# Reshaping a nanobody against an Aquimarina DUF1801 protein

Our target was a DUF1801 domain-containing protein from Aquimarina.

Target sequence: MNPVETYIFEQSENKQQILTFFHDLFVNQYGLTANIKWKIPTYYGKTWVTYLNPDKKKDGIHVCFVRGNELSEKHSILKAEGRKMVKSMYVDSLDKIPYEQFIDCIKEAITLDKTVKYKAPNSKK

Starting nanobody: QVQLVESGGGLVQAGGSLRLSCAASGFTTTPLLQAWYRQAPGKEREWVAAIFVILGLTKYADSVKGRFTISRDNAKNTVYLQMNSLKPEDTAVYYCYVLGSDHYWGQGTQVTVSA

Co-folded model of the target and the binder:
């Protein structure tokens, strides 16, 4: 098994279903590259686009957008929760996902990655 | 080009049954999700049932559990909704929904359940 599949297999049954769904969406539908970083699945286009963070206590997954602060503010399903960059949506059941709104979020995030250069605050040119 | 065509709606008395079909064409990859939604007059569109294709998992809204069954014919890329024990509250336009790299809606089919 590759590292992401091994990671998913180690989770609760509910988390496995959610992780598998988003992994397939990101990799097989959008062609993002998957990796394990900081003990979580991470997904890349030109740069880091999104990651899946299982909640430590609850039986669900935070679906996180690295450059959430640069996405349109109309995406009400994404919450900053005091973070400056990352915005996320919490998912504990596949039947509760607002799929139409989520597709708008991920498509915008992929477009942002392709068209707007990310520059970390302390990075030199 | 992706196309979704619903059929099987109609008028039925309470307690009766209907079978809806959604024929999907134009997909280049296996969809992740195929689902049915419904919208009654003056209400918001609500989820009814879904098949998570890769996972092989079906899920239902509480209001239809035990009465509705979603199924898929993989060879025809067609999804069905068998609706049994219909109630007047099930009256709505039923929409087919498919998720892949984008989301797609059918035009809808009317289901009317008379008392």
């Amino acid at each position: 098994m590759n590292p992401v599949e091994t990671y998913i297999f180690e989770q609760s049954e509910n988390k496995q279903q959610i992780l598998t769904f988003f992994h397939d969406l990101f990799v097989n539908q959008y062609g993002l590259t998957a990796n394990i970083k900081w003990k979580i699945p991470t997904y890349y286009g030109k740069t880091w686009v999104t990651y899946l963070n299982p909640d430590k206590k609850k039986d669900g997954i935070h679906v996180c957008f690295v450059r959430g602060n640069e996405l349109s503010e109309k995406h009400s399903i994404l919450k900053a929760e005091g973070r400056k960059m990352v915005k996320s949506m919490y998912v504990d059941s596949l039947d509760k996902i607002p799929y139409e709104q989520f597709i708008d979020c991920i498509k915008e995030a992929i477009t942002l990655d392709k068209t707007v250069k990310y520059k970390a605050p302390n990075s030199k040119k | 080009q992706v196309q979704l065509v619903e059929s099987g709606g109609g008028l039925v008395q309470a307690g009766g049954s209907l079978r809806l079909s959604c024929a999907a064409s134009g997909f280049t990859t296996t969809p992740l999700l195929q689902a049915w939604y419904r919208q009654a007059p003056g209400k918001e569109r609500e989820w009814v049932a879904a098949i998570f294709v890769i996972l092989g998992l079906t899920k239902y809204a509480d209001s239809v559990k035990g009465r509705f069954t979603i199924s898929r014919d993989n060879a025809k890329n067609t999804v069905y909704l068998q609706m049994n024990s219909l109630k007047p509250e099930d009256t709505a336009v039923y929409y087919c929904y498919v998720l892949g790299s984008d989301h797609y809606w059918g035009q809808g089919t009317q289901v009317t359940v008379s008392a």

Every structure here was predicted, and every binding outcome was inferred from those predictions rather than measured.

## CDR3 and CDR1

We begin at binder position 102, counting sequentially along each chain. The first step was D102L, which replaced an aspartate that formed a salt bridge with the target's Lys107. Predicted affinity decreased, so the starting design remained our template, the best design so far, on which each step was built. Leucine still lay against the lysine, but it could offer neither a charge nor a hydrogen bond, which was the likely cost.

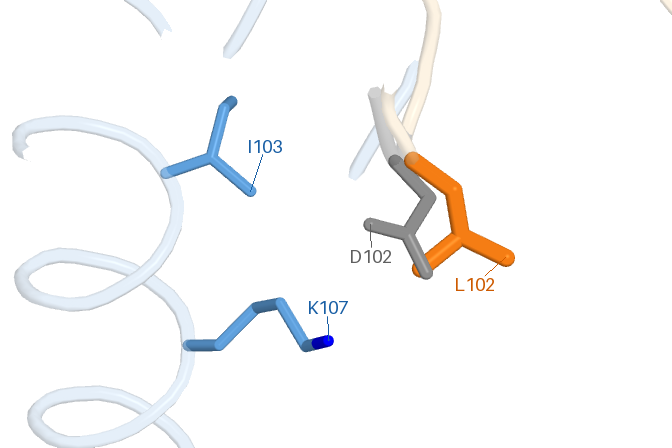
D102L beside target Ile103 and Lys107, with the old side chain in gray, the new one in orange and target residues in blue. These views use one predicted model apiece and draw its polar contacts as dashes; the text counts only contacts that most of the models share.

Next came L33F+L57I+G100S. In the template, Leu33 rested on the target's Tyr99, Leu57 grazed target Gln17 and Leu94, and Gly100 just reached target Leu25, Gln29 and Ile103. This variant underperformed in silico. All three new residues kept the same partners, and binder Tyr97 even gained packing against target Glu100, so the contacts did not explain the loss.

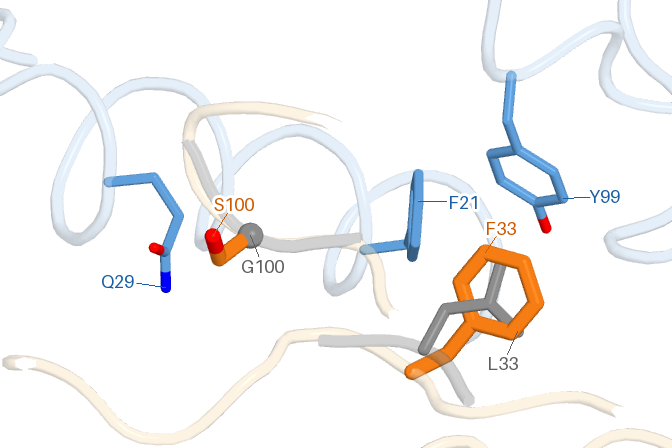
G100S and L33F, shown with target Phe21, Gln29 and Tyr99.

T30N+L33V+G100Y revisited two of those positions and added binder Thr30, which made a backbone hydrogen bond to the target's Gln29. Predicted affinity was lower than the template's. Binder Val33 reached target Phe21 as well as Tyr99, and binder Lys59 gained a hydrogen bond to target Ser93. But the new Asn30 only brushed Gln29, and the neighboring binder Thr29 lost its own hydrogen bond to that glutamine. A looser grip by CDR1 may have outweighed the gains, though we could not assign it to one mutation.

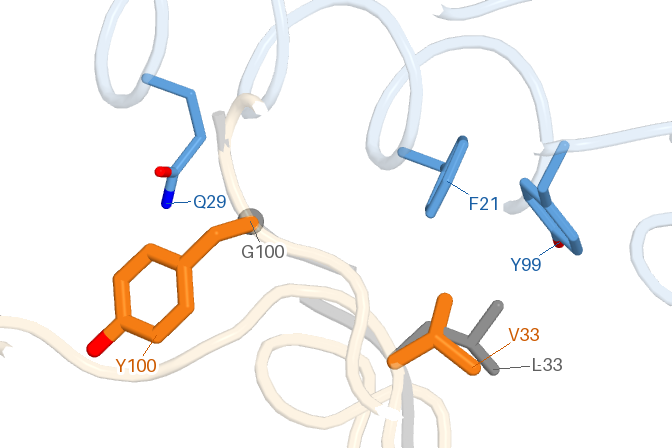
L33V and G100Y near the target's Phe21, Gln29 and Tyr99.

## Around the target's Phe21, Leu94 and Tyr99

That brings us to CDR2 and F52Q+I54V+L55W. Binder Phe52 sat against target Phe21 and Leu94, binder Ile54 lightly touched target Asp24, and binder Leu55 leaned on target Gln17 and Thr20. Predicted affinity decreased sharply. The nanobody could no longer be placed reliably on the target, leaving no new contacts to read. Trading an aromatic ring for a polar amide beside hydrophobic partners was one plausible cause, and the bulk of tryptophan was another.

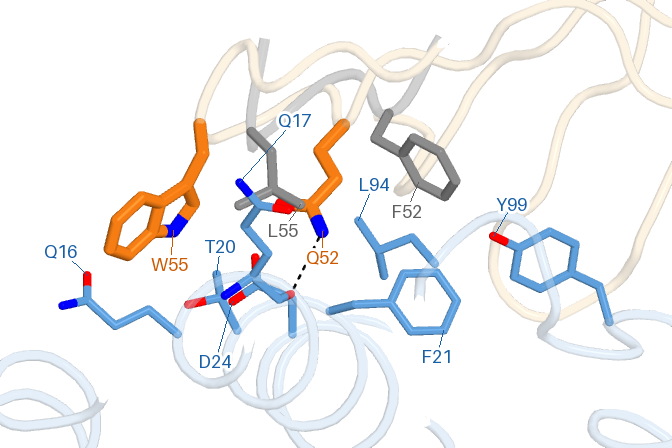
F52Q and L55W, with target residues including Gln17, Thr20, Phe21 and Leu94.

What about position 52 alone? F52G removed the ring that met the target's Phe21 and Leu94. The variant underperformed in silico by a wide margin, again without a dependable binding mode. This time there was only one mutation, so we could infer that the ring was an anchor, probably because it covered hydrophobic surface that glycine left bare.

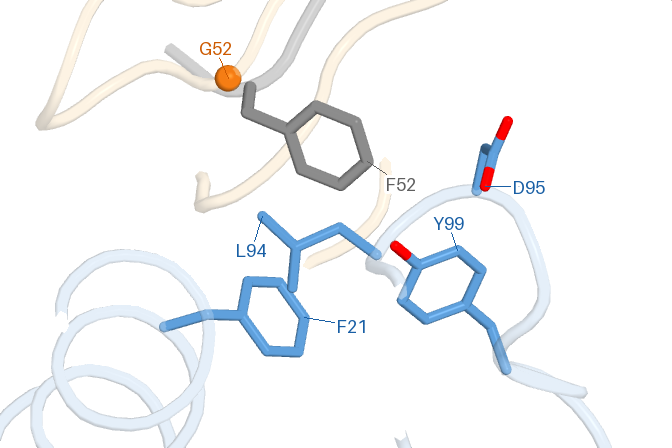
F52G among target Phe21, Leu94, Asp95 and Tyr99.

Over in CDR3, L99R changed a binder leucine that nestled against the target's Tyr99 and Ile103. Predicted affinity was far lower, and the modelled complex was too uncertain to interpret. Burying a charge without a partner is expensive, and arginine probably faced that problem on this greasy surface.

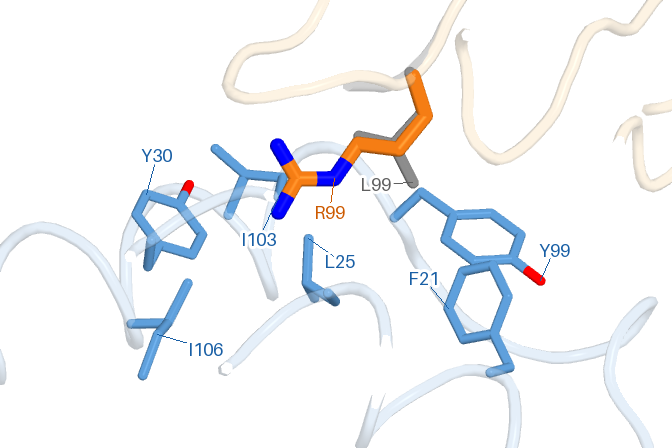
L99R laid onto the template's pose, with target residues including Phe21, Leu25, Tyr99 and Ile103.

Two residues earlier, Y97D replaced a binder tyrosine that only skimmed the target's Tyr99 and Glu100. The result was a large decrease in predicted affinity, with no trustworthy placement of the binder. Aspartate may have been repelled by Glu100, or the tyrosine may have supported the nanobody's own binding surface. Either way, a faint contact had not meant that any residue would do.

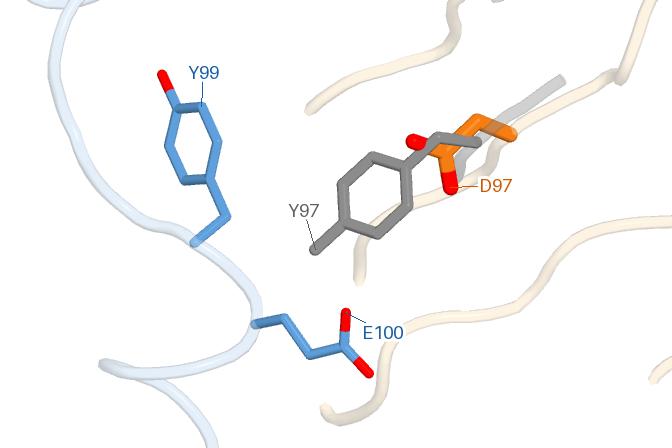
Y97D next to target Tyr99 and Glu100.

L55T took us back to the binder leucine that lay along the target's Gln17 and Thr20. It underperformed the template in silico. Threonine made no consistent contact with the target, which suggested that it was too short to span the gap.

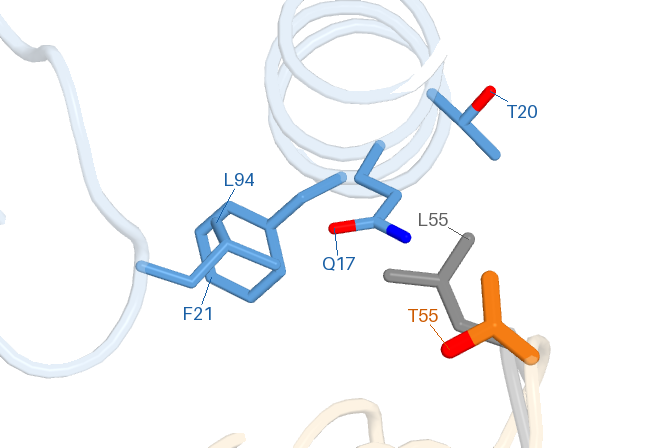
L55T, shown with target Gln17, Thr20, Phe21 and Leu94.

## The loops facing the target's Gln29

The next step was T29I+L32F+L57F. Binder Thr29 hydrogen-bonded to target Gln29, binder Leu32 fitted against target Asp24, Leu25 and Gln29, and binder Leu57 had its glancing contact with target Gln17 and Leu94. Predicted affinity came out much lower, and no convincing complex emerged. Isoleucine had no hydroxyl to offer, and phenylalanine may have crowded position 32, but these effects could not be separated.

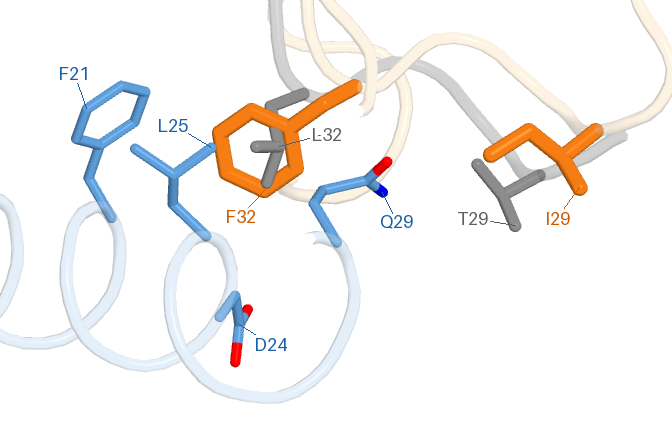
L32F and T29I beside target Phe21, Asp24, Leu25 and Gln29.

G100A added a single methyl group to the binder glycine at the fringe of the target's Leu25, Gln29 and Ile103. Predicted affinity increased, and this variant became the template. Alanine touched the same residues just as lightly, so the contacts offered no explanation. Perhaps it steadied CDR3, since alanine allows fewer backbone conformations than glycine. Serine and tyrosine had appeared here in variants that underperformed, but only alongside other mutations.

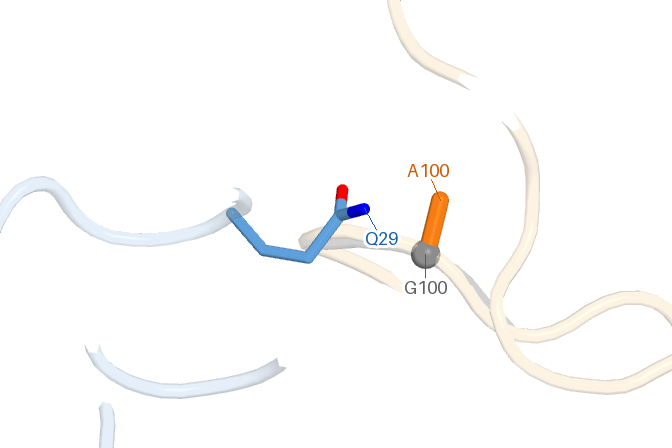
G100A and the target's Gln29.

With Ala100 in place, we came to L57I+Y97H+S101N. Binder Leu57 still grazed target Gln17 and Leu94, while binder Tyr97 now rested on target Tyr99. Binder Ser101 lay against target Gln29 and Tyr30 and made backbone hydrogen bonds to both. The combination heavily underperformed in silico. Asn101 preserved the serine's contacts, Ile57 settled against target Gln17, and binder Leu99 picked up target Phe21, but His97 had no lasting contact with the target. That made position 97 the leading suspect, although it was not isolated.

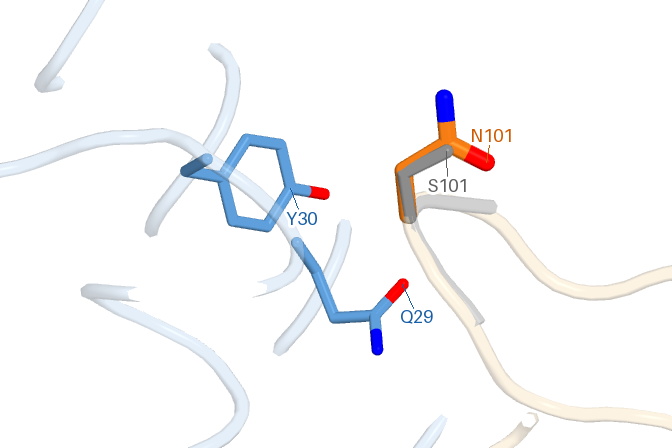
S101N alongside target Gln29 and Tyr30.

## CDR2 and its neighboring loops

L32P+F52Y+D102N put one mutation in each loop. In this template, Leu32 contacted target Phe21, Asp24, Leu25 and Gln29; Phe52 contacted target Phe21, Leu94 and Tyr99; and Asp102 lay against target Lys107 in a salt bridge. Predicted affinity decreased steeply, and the binder's position became uncertain. Proline restricts the backbone and lacks an amide hydrogen, so a distorted CDR1 was a reasonable guess, though this step alone could not establish it.

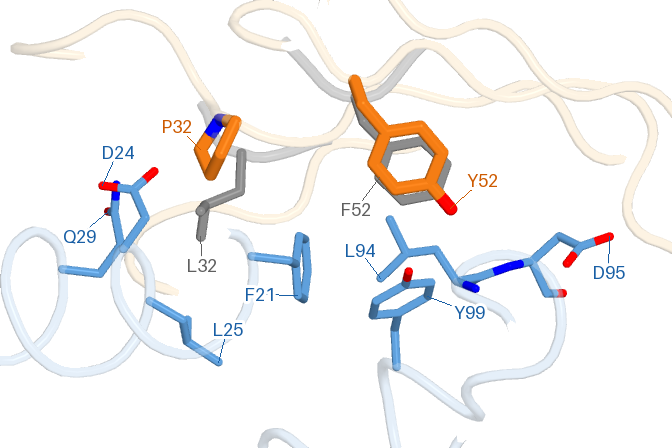
F52Y and L32P laid onto the template's pose, with target residues including Phe21, Leu25, Gln29 and Leu94.

Then came I54F+L55F+Y97Q. Before the change, binder Ile54 brushed target Asp24, binder Leu55 met target Gln17 and Thr20, and binder Tyr97 met target Tyr99. Here predicted affinity was far below the template's, with no reliable complex to inspect. Two adjacent phenylalanines might have overfilled the space beside CDR2, and polar glutamine might have been a poor substitute at position 97.

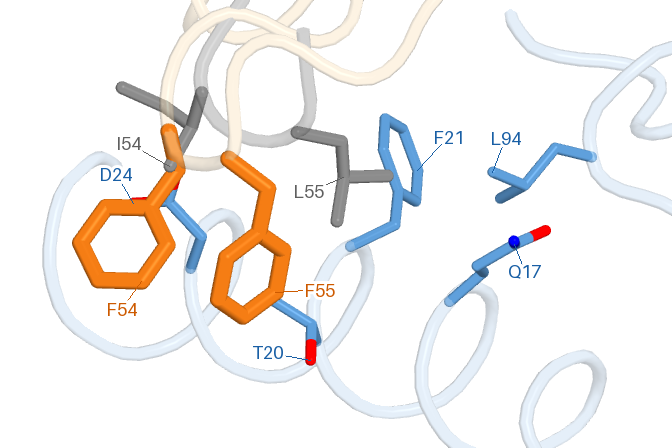
L55F and I54F near target Gln17, Thr20, Phe21, Asp24 and Leu94.

F52Y+I54T+S101A changed three familiar binder residues: the phenylalanine on target Phe21, Leu94 and Tyr99, the isoleucine at the edge of target Asp24, and the serine on target Gln29 and Tyr30. This variant outperformed the template in silico, and all three mutations were carried forward.

Tyr52 kept its ring against the target's Phe21 and Leu94 while adding hydrogen bonds to the Leu94 backbone and to Tyr99. Thr54 pressed against target Asp24 and hydrogen-bonded to it. Ala101 retained the backbone hydrogen bonds to target Gln29 and Tyr30, which needed no serine hydroxyl. The gain plausibly came from adding polar contacts while keeping the aromatic anchor, but the credit belonged to the set. Notice that F52Y had also been part of a variant that fell far short.

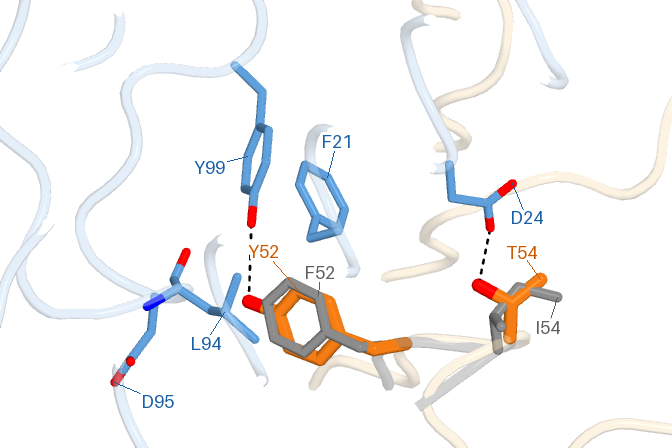
F52Y and I54T with the target's Phe21, Asp24, Leu94, Asp95 and Tyr99.

On that template, the next step was Y52K+L57Y+Y97S. Binder Tyr52 had the contacts we just described, binder Leu57 now leaned on target Gln17, and binder Tyr97 remained on target Tyr99. A large decrease in predicted affinity followed. Lys52 still lay across target Phe21 and Leu94, but it exchanged the tyrosine's hydrogen bonds for one to the backbone of target Gln17. Tyr57 kept the Gln17 contact, whereas Ser97 lost its hold on the target. Elsewhere, binder His103 stopped packing against target Ile103, as did binder Trp105 against target Glu100. Losing the rings at 52 and 97 may have loosened both CDR2 and CDR3.

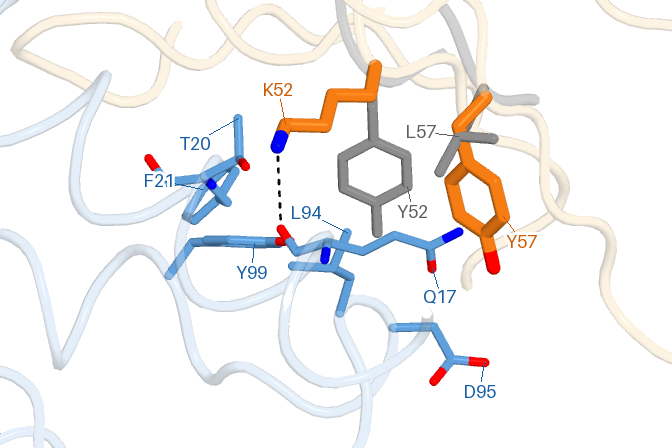
Y52K and L57Y, with target residues including Gln17, Phe21, Leu94 and Tyr99.

## Along the target helix from Tyr99 to Lys107

D102N, this time alone, took us back to the binder's salt bridge with target Lys107. Predicted affinity was essentially unchanged, and the template kept its aspartate. Asparagine made a hydrogen bond to the lysine instead. Set beside the earlier loss with leucine, this suggested that the lysine needed a polar partner, though not necessarily a charged one.

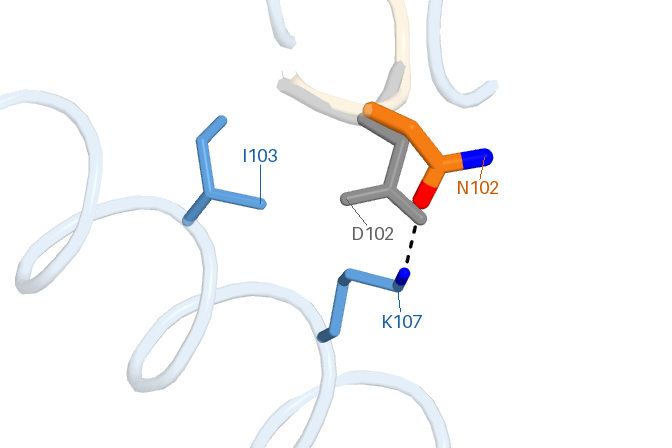
D102N beside target Ile103 and Lys107.

Y97L replaced the binder ring that rested on the target's Tyr99. The variant performed about as well as the template in silico and was not carried forward. Leucine made no persistent target contact, so direct contact from this position seemed dispensable. Recall that aspartate had been very costly, and that histidine, glutamine and serine had each appeared in heavily underperforming combinations. A sizeable hydrophobic residue may have been needed here to support the nanobody's own structure.

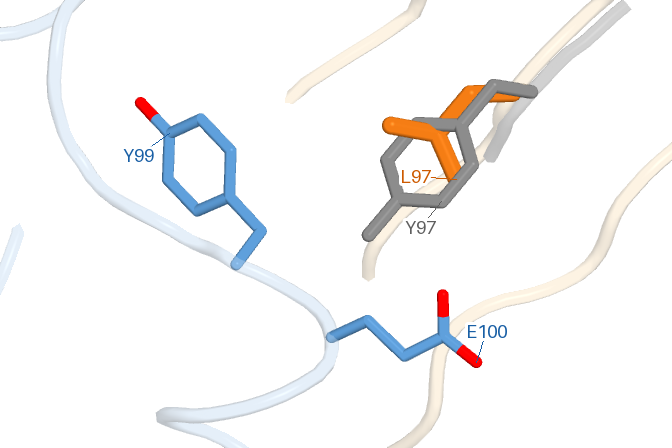
Y97L next to the target's Tyr99 and Glu100.

L32W+L33H+Y97S involved binder Leu32, which contacted target Phe21, Asp24, Leu25 and Gln29, and binder Leu33 and Tyr97, which both met target Tyr99. Predicted affinity was much lower. Trp32 gained target Tyr99 but gave up Asp24, His33 stayed on Tyr99, and Ser97 again lacked a stable contact. Binder Thr54 lost its hydrogen bond to target Asp24, and binder His103 and Trp105 lost their packing against target Ile103 and Glu100, respectively. Those two packing losses appeared in both variants containing Y97S, which fitted a supporting role for position 97 without proving it.

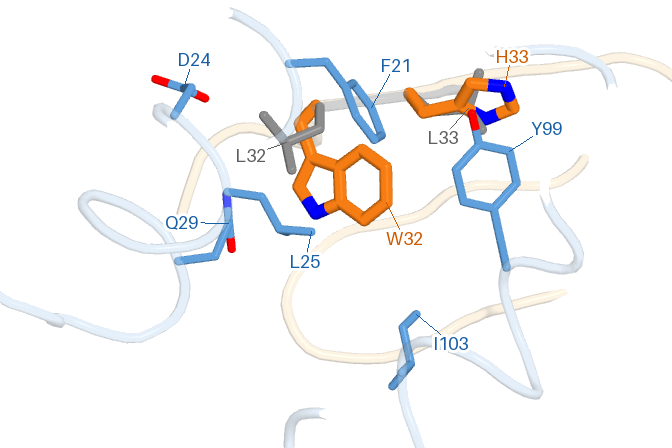
L32W and L33H among target Phe21, Asp24, Leu25, Gln29, Tyr99 and Ile103.

H103Y changed the binder histidine that lay against the target's Glu100 and Ile103. Predicted affinity was higher, and the mutation joined the template. Tyrosine kept both partners. Meanwhile, binder Tyr52 gained packing against target Tyr99 and binder Leu55 against target Leu94, although binder Trp105 lost its packing against target Glu100. The larger ring may have covered the helix better and slightly shifted how the nanobody sat.

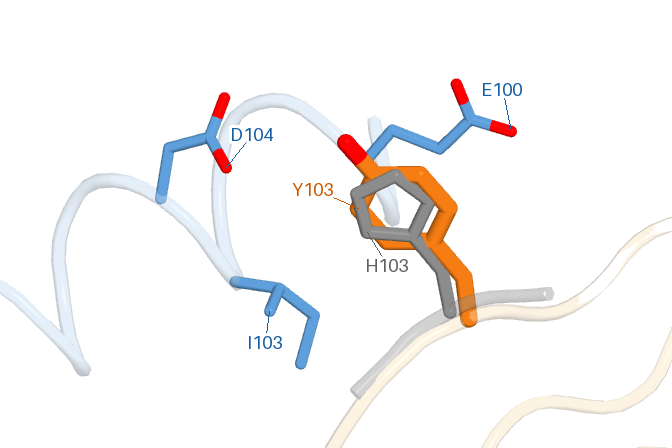
H103Y with target Glu100, Ile103 and Asp104.

## The whole interface

That variant was the best overall. It carried F52Y+I54T+G100A+S101A+H103Y, its interface was modelled with confidence, and its predicted affinity was far higher than that of the starting nanobody.

Final sequence: QVQLVESGGGLVQAGGSLRLSCAASGFTTTPLLQAWYRQAPGKEREWVAAIYVTLGLTKYADSVKGRFTISRDNAKNTVYLQMNSLKPEDTAVYYCYVLAADYYWGQGTQVTVSA

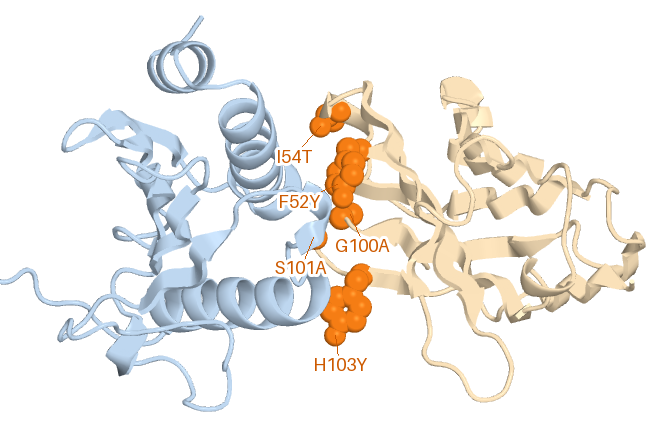
The final complex, with the target in pale blue, the binder in pale orange and side chains that differ from the start as orange spheres.

So what did this target want from a binder? The predictions favored hydrophobic cover for its Phe21, Leu25, Leu94, Tyr99 and Ile103. On the binder, that meant an aromatic ring at 52, leucine at 55 and 99, and tyrosine over histidine at 103. The leucines at 32 and 33 also stayed, though they were only ever changed in combinations. Beside this core, the predictions preferred alanine to glycine at 100 and accepted tyrosine or leucine at 97.

Around the rim, they favored polar partners, such as aspartate or asparagine at binder position 102 for target Lys107. The best design also paired its Thr54 with target Asp24, its Lys59 with target Asp95 and its Trp105 with target Glu100. Its Thr29 and Thr30 held target Gln29, while backbone hydrogen bonds linked its Ala101 to target Gln29 and Tyr30.

The clearest things to avoid, by these predictions, were stripping the ring from binder position 52, putting arginine at 99 or aspartate at 97, shortening 55 to threonine, and offering the target's Lys107 a purely hydrophobic partner.